Our target was an acyl carrier protein from Actinomycetes, a member of the family that carries growing acyl chains between biosynthetic enzymes. The site spanned several helices and loops, where hydrophobic side chains lay among acidic and other polar ones.

The target had this sequence: MNQAVNQVVISDKVVAVIAGMFETSPDLLEWDMRLVDDLGLDSTSALELLMRIEDETGIEFDDDTLEQRHFETVGSLVGYTLDQLKG

We began with this 90-residue minibinder: SSRRLRRRLRRLLIAFRALFFIYVERYRRRLRRRGGGGEEEEELDELVEEFLEELDRFERELDENPPSEDEELEDRMIKAMDRFMEVLLQ

Predicted starting complex, target first:
Amino acid sequence: MNQAVNQVVISDKVVAVIAGMFETSPDLLEWDMRLVDDLGLDSTSALELLMRIEDETGIEFDDDTLEQRHFETVGSLVGYTLDQLKG
Amino acid sequence: SSRRLRRRLRRLLIAFRALFFIYVERYRRRLRRRGGGGEEEEELDELVEEFLEELDRFERELDENPPSEDEELEDRMIKAMDRFMEVLLQ
């Protein structure tokens, strides 16, 4: 129960960070939106995005686990963040 | 501090490696829509090889260079990334 509530809070924070970075509303982001093709992510904004997610969630990412697949969609990045949480 | 900068540089390389092939695939789609031929595909393959060599060089420099050189290394990494992206975003 506490795990499920925490996962929702973390997911909402990640979505809010993405929305803020790309100047859109969290309500308009869909899980299957592509970070590069639909939202315009590039390498330097990816660095900023990861940093802001860590700041907002308190999670420290293990950089060695980051792969191309984690940057494909909004849902992929949320899933990666949740995986880093359970550590 | 130099520890934070070095961690940031490793993360930048990992992010750029991860995103580069997404950009390459976008560029290949544009080439195919234009009716691009084998010469343009070969030039793209050479760009990919050059990119991977440049990444390997940056990774070695991060491993071998003292932290005092990390700010200059960051500038060179960003400029190299800009050069590769300029080609791929045409």

The binder met the site with its first helix, which had hydrophobic residues in the middle and arginines toward either end. All structures and effects on binding were computed, and none was tested experimentally.

Consider first glutamine in place of Ala15, which worsened predicted binding. The alanine, midway along the first helix, had only grazed the target's Ala46, and with glutamine the binder could not be placed reliably. A long polar side chain may have fitted poorly there, and we kept the starting design.

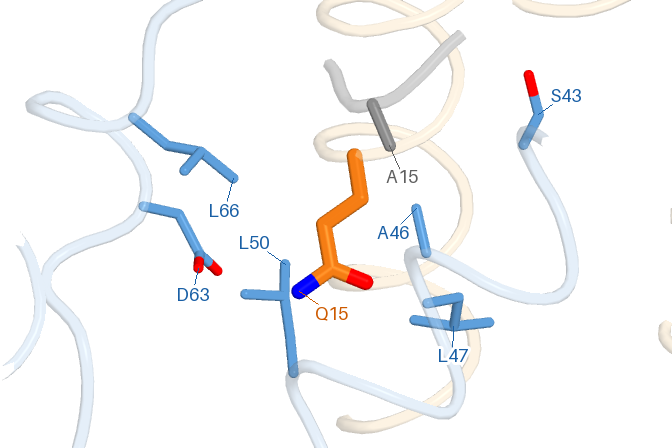
Glutamine (orange) in place of Ala15 (gray), with target residues including Ser43, Ala46 and Leu47 in blue. Each close-up shows one of several predicted models, with close polar atoms joined by dashes; the text follows the consensus of the predictions, so the two can differ.

Carrying lysine in place of Arg29, the binder matched the starting design in predicted strength. The arginine, late in the first helix, had brushed the target's Asp37, while lysine found no lasting partner. That contact apparently mattered little, and the swap was dropped.

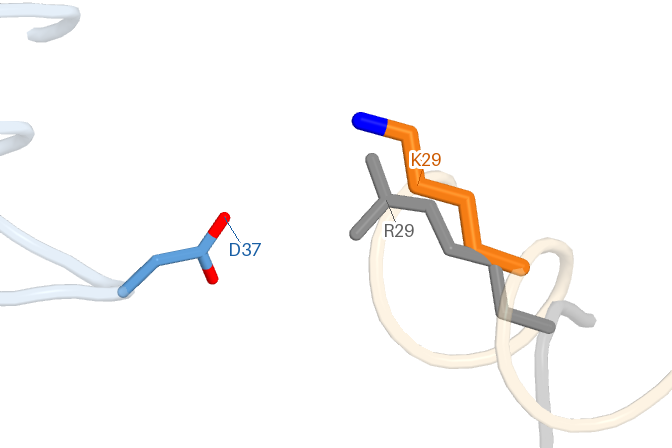
Lysine in place of Arg29, with the target's Asp37.

With methionine in place of Arg11, valine in place of Ala15 and phenylalanine in place of Leu19, the binder was expected to outbind the starting design by far. Position 11 gave up salt bridges to the target's Glu54 and Asp63, and its flexible methionine lay against Leu50, Met51, Glu54 and Phe61. Val15 reached the target's Ser43, Ala46 and Leu47. Phe19 kept leucine's contacts with the target's Asp42, Ser43 and Phe71 and added Val36, Leu41 and Ala46.

Fuller hydrophobic packing probably outweighed contacts lost by the binder's Ile22 and Tyr23, though no single swap could take the credit. All three went forward.

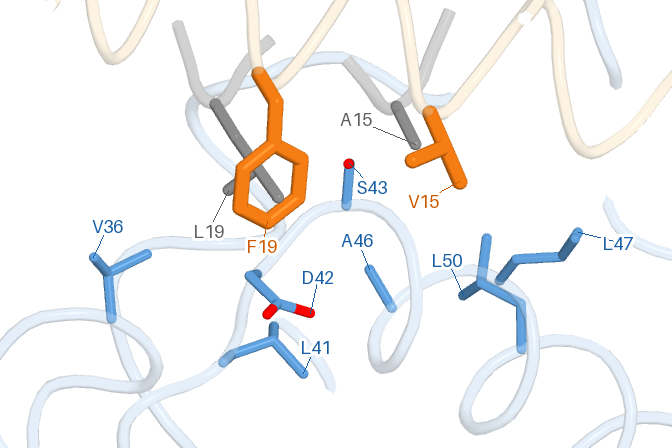
Phenylalanine in place of Leu19 and valine in place of Ala15, with the target's Val36, Ser43, Ala46 and Leu47.

Introduced together, lysine in place of Ala18, lysine in place of Phe21 and serine in place of Arg26 severely compromised predicted affinity. Ala18 had rested against the target's Gln68 and Phe71, Phe21 had skimmed Gln68, and Arg26 had paired with Asp37. The variant gave no trustworthy arrangement, and this round alone could not apportion blame.

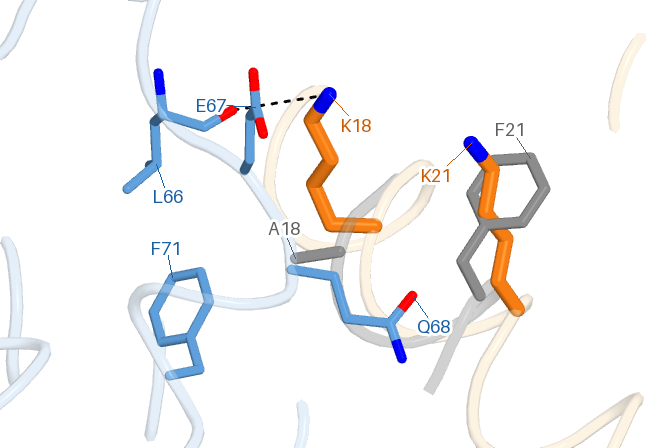
Lysines in place of Ala18 and Phe21, with the target's Leu66, Glu67, Gln68 and Phe71.

Next came glutamine in place of Phe21; relative to the best design so far, modeled binding deteriorated. Glutamine actually made fuller contact with the target's Gln68 than the ring had, so the contacts did not explain the loss.

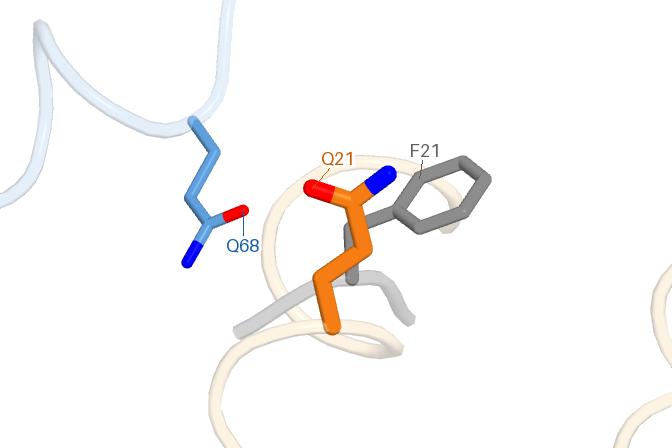
Glutamine in place of Phe21, with the target's Gln68.

Now take tyrosine in place of Arg8, phenylalanine in place of Met11 and leucine in place of Phe21, which greatly worsened predicted binding. Tyr8 leaned on the target's Leu47, which arginine had only brushed, and position 21 stayed at the fringe of Gln68. Phe11 gained the target's Leu47 but lost Leu50 and Phe61. Perhaps a rigid ring could not follow methionine's path, although that swap was never tested alone.

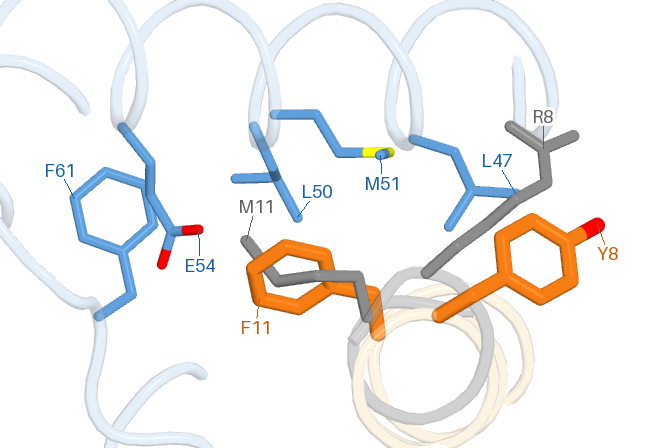
Phenylalanine in place of Met11 and tyrosine in place of Arg8, with the target's Leu47, Leu50, Met51, Glu54 and Phe61.

Carrying only lysine in place of Ala18, the binder formed a far weaker predicted interaction than the best design so far. Alanine's fit against the target's Gln68 and Phe71 gave way to an uncertain placement. Although the target was acidic, this spot seemed unable to house a long, charged side chain, which could also have accounted for the earlier loss involving Lys18.

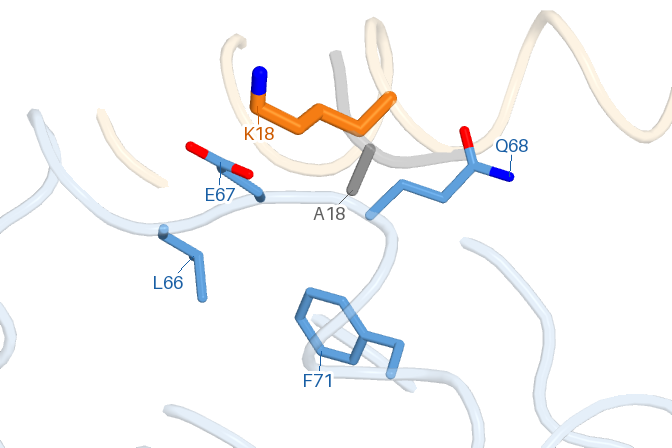
Lysine in place of Ala18, with the target's Leu66, Glu67, Gln68 and Phe71.

With alanine in place of Arg29, the binder was expected to outbind the best design so far. Neither residue held a steady contact, so the interface offered no explanation. Alanine favors helices and might have steadied this arginine-rich stretch. We carried it forward.

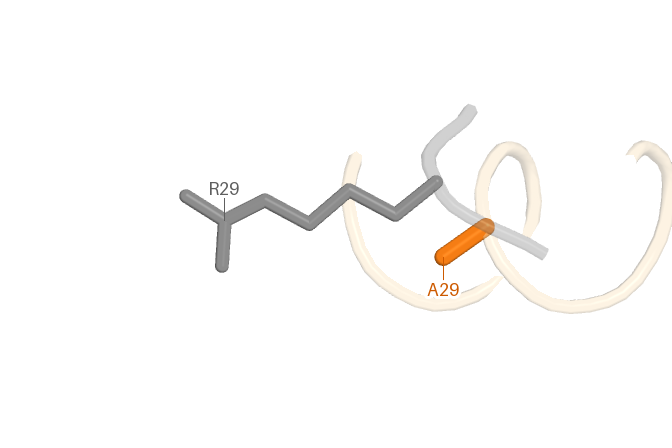
Alanine in place of Arg29, with no target residue near enough to draw.

Introduced as a pair, glycine in place of Leu12 and arginine in place of Phe19 sharply reduced computed affinity. Leu12 had lightly touched the target's Leu47, while Phe19 had covered the broad patch including Val36, Leu41 and Phe71. No dependable complex emerged. Burying a charge there would likely be costly, and glycine may also have loosened the helix.

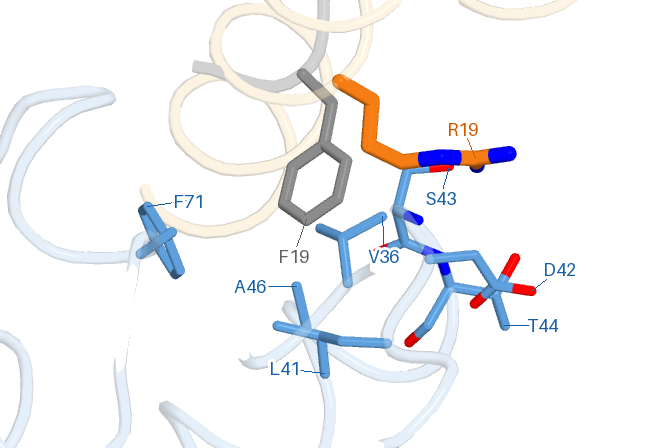
Arginine in place of Phe19, laid onto the earlier design's pose, with the target's Val36, Leu41, Asp42 and Phe71.

Then came aspartate in place of the binder's Glu50; predicted binding stayed about the same. This position lay on the second helix, where neither acid engaged the target. The binder's Leu12 settled against the target's Leu47 without evident benefit, and we kept glutamate.

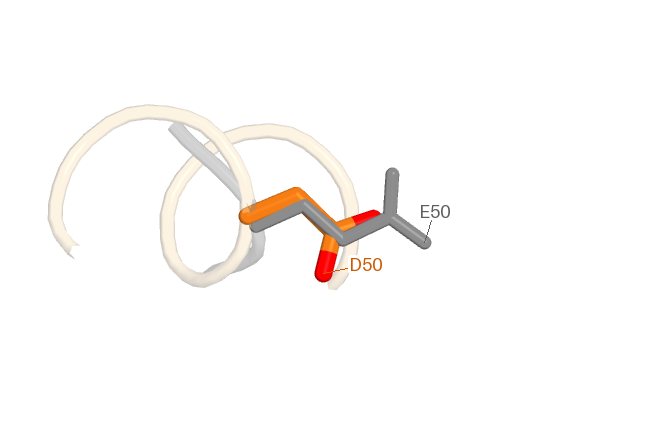
Aspartate in place of Glu50, with no target residue close enough to show.

Consider valine in place of Ala18 and glutamine in place of Arg26, which left predicted binding roughly alone. Val18 kept the target's Phe71 and traded Gln68 for Glu67, while Gln26 lost the salt bridge to Asp37. New contacts elsewhere, including a bridge from the binder's Arg7 to the target's Asp63, may have compensated. Neither swap was retained.

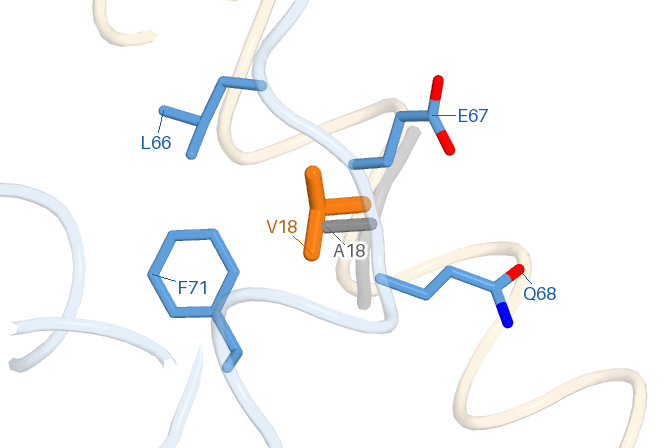
Valine in place of Ala18, with the target's Leu66, Glu67, Gln68 and Phe71.

Carrying isoleucine in place of Val15, proline in place of Ile22 and isoleucine in place of Tyr23, the binder was predicted to hold the target far more weakly. Val15 had nestled against the target's Ser43, Ala46 and Leu47, Ile22 had met Gln68, and Tyr23 had grazed Asp42. The variant could not be positioned with confidence. Proline within a helix was a natural suspect, though crowding at position 15 was also possible.

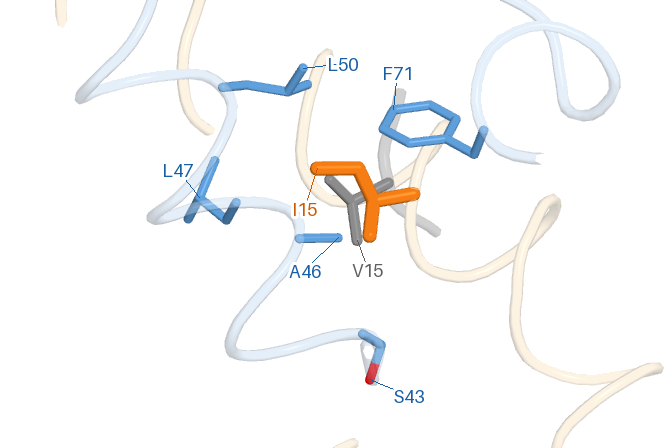
Isoleucine in place of Val15, with the target's Ser43, Ala46, Leu47 and Leu50.

With phenylalanine in place of Leu12 and glutamine in place of Arg26, the binder was expected to fall far short of the best design so far. Like leucine, Phe12 hardly reached the target's Leu47. Gln26 lost the bridge to the target's Asp37, the binder's Arg4 lost one to Asp55, and Met11 left the target's Met51 and Glu54. Since Gln26 had been tolerated alongside Val18, suspicion fell on Phe12 or on the combination.

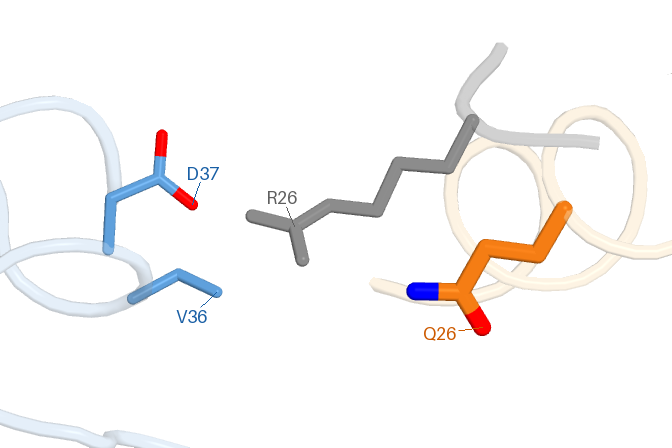
Glutamine in place of Arg26, with the target's Val36 and Asp37.

Introduced into the binder, alanine in place of Arg7 and lysine in place of Arg26 lowered predicted affinity. Lysine preserved the salt bridge to the target's Asp37, but alanine gave up the one to Glu54, and the binder's Met11 shifted from the target's Met51 and Glu54 to Leu47. The missing charge at position 7 was a plausible but unproven cause.

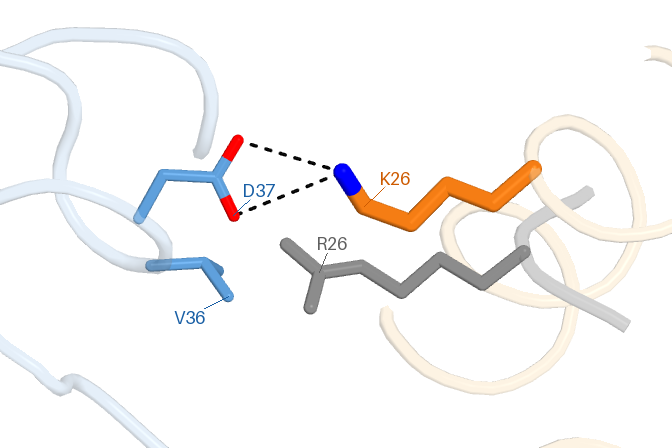
Lysine in place of Arg26, with the target's Val36 and Asp37.

The next round brought methionine in place of Ile22; modeled binding persisted essentially unchanged. The side chain moved from the target's Gln68 to Val36, apparently an even trade, and isoleucine stayed.

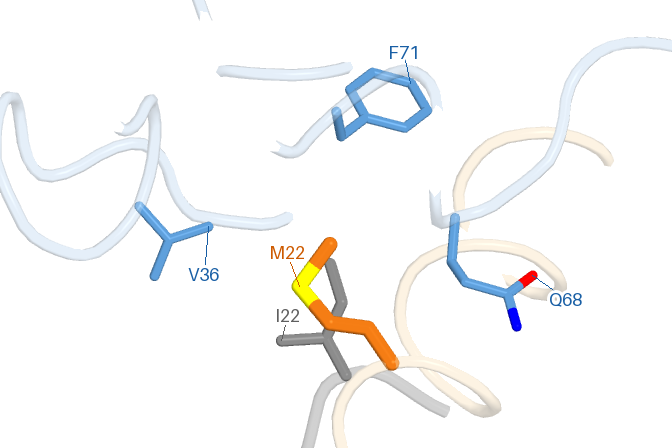
Methionine in place of Ile22, with the target's Val36, Gln68 and Phe71.

Take glutamate in place of Met11 and phenylalanine in place of Tyr23, which made predicted binding much worse. Met11 had lain against the target's Leu50, Met51, Glu54 and Phe61, whereas Tyr23 had only skirted Asp42. The variant's placement was unreliable. An acid probably suited neither that hydrophobic patch nor its acidic rim, though the two swaps were not separated.

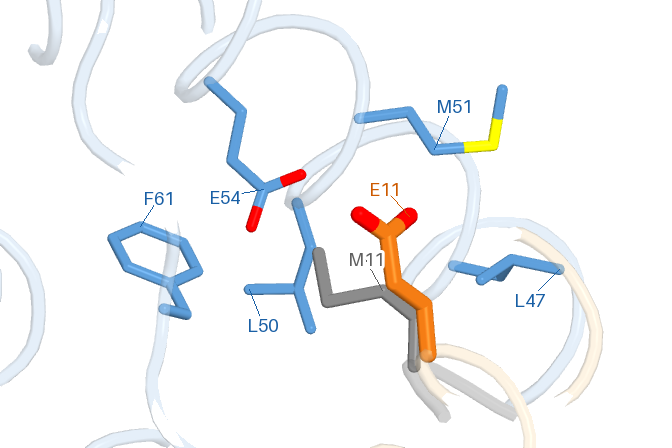
Glutamate in place of Met11, with the target's Leu50, Met51, Glu54 and Phe61.

Carrying asparagine in place of Ile14 and alanine in place of Phe20, the binder formed a stronger predicted interaction than the best design so far. Isoleucine had pressed against the target's Asp63 and Leu66, whereas asparagine's amide hydrogen-bonded to both the side chain and backbone of Asp63. Position 20 had no regular partner before or after.

Nearby, the binder's Met11 and Leu12 gained the target's Leu47, Met11 exchanged Glu54 for Asp63, and Val15 lost Ala46. The hydrogen bonds offered a likely explanation, but Ala20 may have contributed. Both swaps went forward.

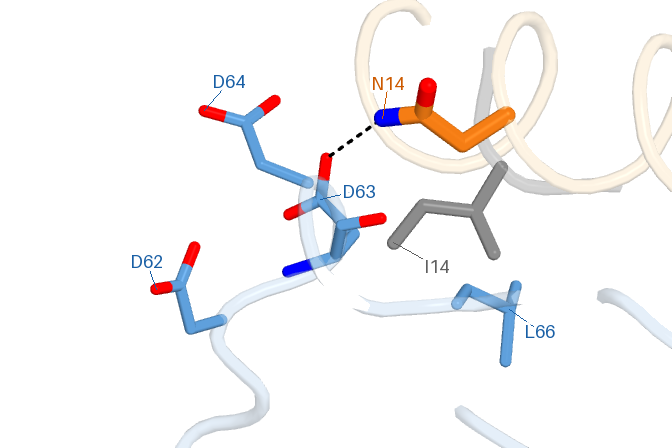
Asparagine in place of Ile14, with the target's Asp62, Asp63, Asp64 and Leu66.

With glycine in place of Val24, the binder was expected to track the best design so far closely. Neither residue kept contact with the target, and the first helix seemed to tolerate glycine here. We retained valine.

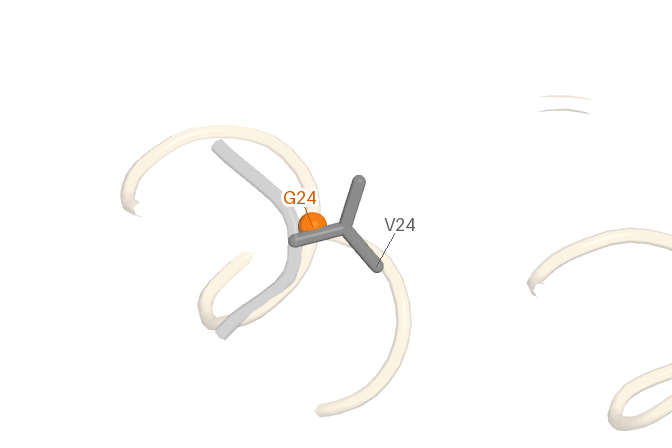
Glycine in place of Val24, with no target residue near enough to appear.

Introduced together, asparagine in place of Phe21, aspartate in place of Glu25 and glutamate in place of Met81 roughly conserved predicted affinity. Asn21 kept the ring's contact with the target's Gln68. Faint contacts became hydrogen bonds, from Asp25 to the target's Gln68 and from Glu81, on the third helix, to its Ser43. Meanwhile, the binder's Ala18 lost Gln68 and its Arg26 lost Val36, perhaps canceling any gain. These swaps were left behind.

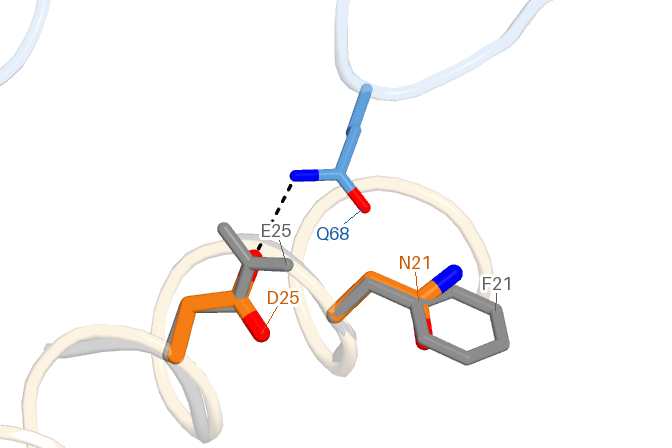
Asparagine in place of Phe21 and aspartate in place of Glu25, with the target's Gln68.

The best design overall thus carried Met11, Asn14, Val15, Phe19, Ala20 and Ala29. Its modeled interface was confident, and it was predicted to bind far better than the starting design.

This was its sequence: SSRRLRRRLRMLLNVFRAFAFIYVERYRARLRRRGGGGEEEEELDELVEEFLEELDRFERELDENPPSEDEELEDRMIKAMDRFMEVLLQ

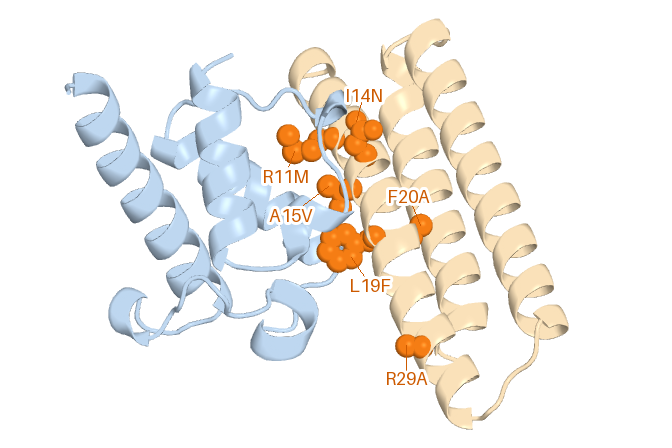
The whole final complex, with the target pale blue, the binder pale orange and side chains that differ from the start as orange spheres.

So what did this target want? The predictions favored one binder helix with a closely fitted hydrophobic center. That meant flexible methionine at 11 against the target's Leu47, Leu50 and Phe61, compact valine at 15 beside Ser43, and phenylalanine at 19 across Val36, Leu41 and Phe71. Toward the target's Gln68 and Phe71, they favored a small residue at 18 and phenylalanine over glutamine at 21, and accepted isoleucine or methionine at 22.

Around that center, the favored design answered the target's acids with Arg7 at Glu54 and Glu60, Asn14 at Asp63, and Arg26 at Asp37, although that last bridge was dispensable in one combination. Away from the interface, alanine was preferred at 29.

The predictions argued most directly against glutamine at 15 and lysine at 18. With less certainty, because the swaps came in groups, they also discouraged an acid or a ring at 11, glycine or a ring at 12, a charge at 19, proline at 22 and the loss of Arg7.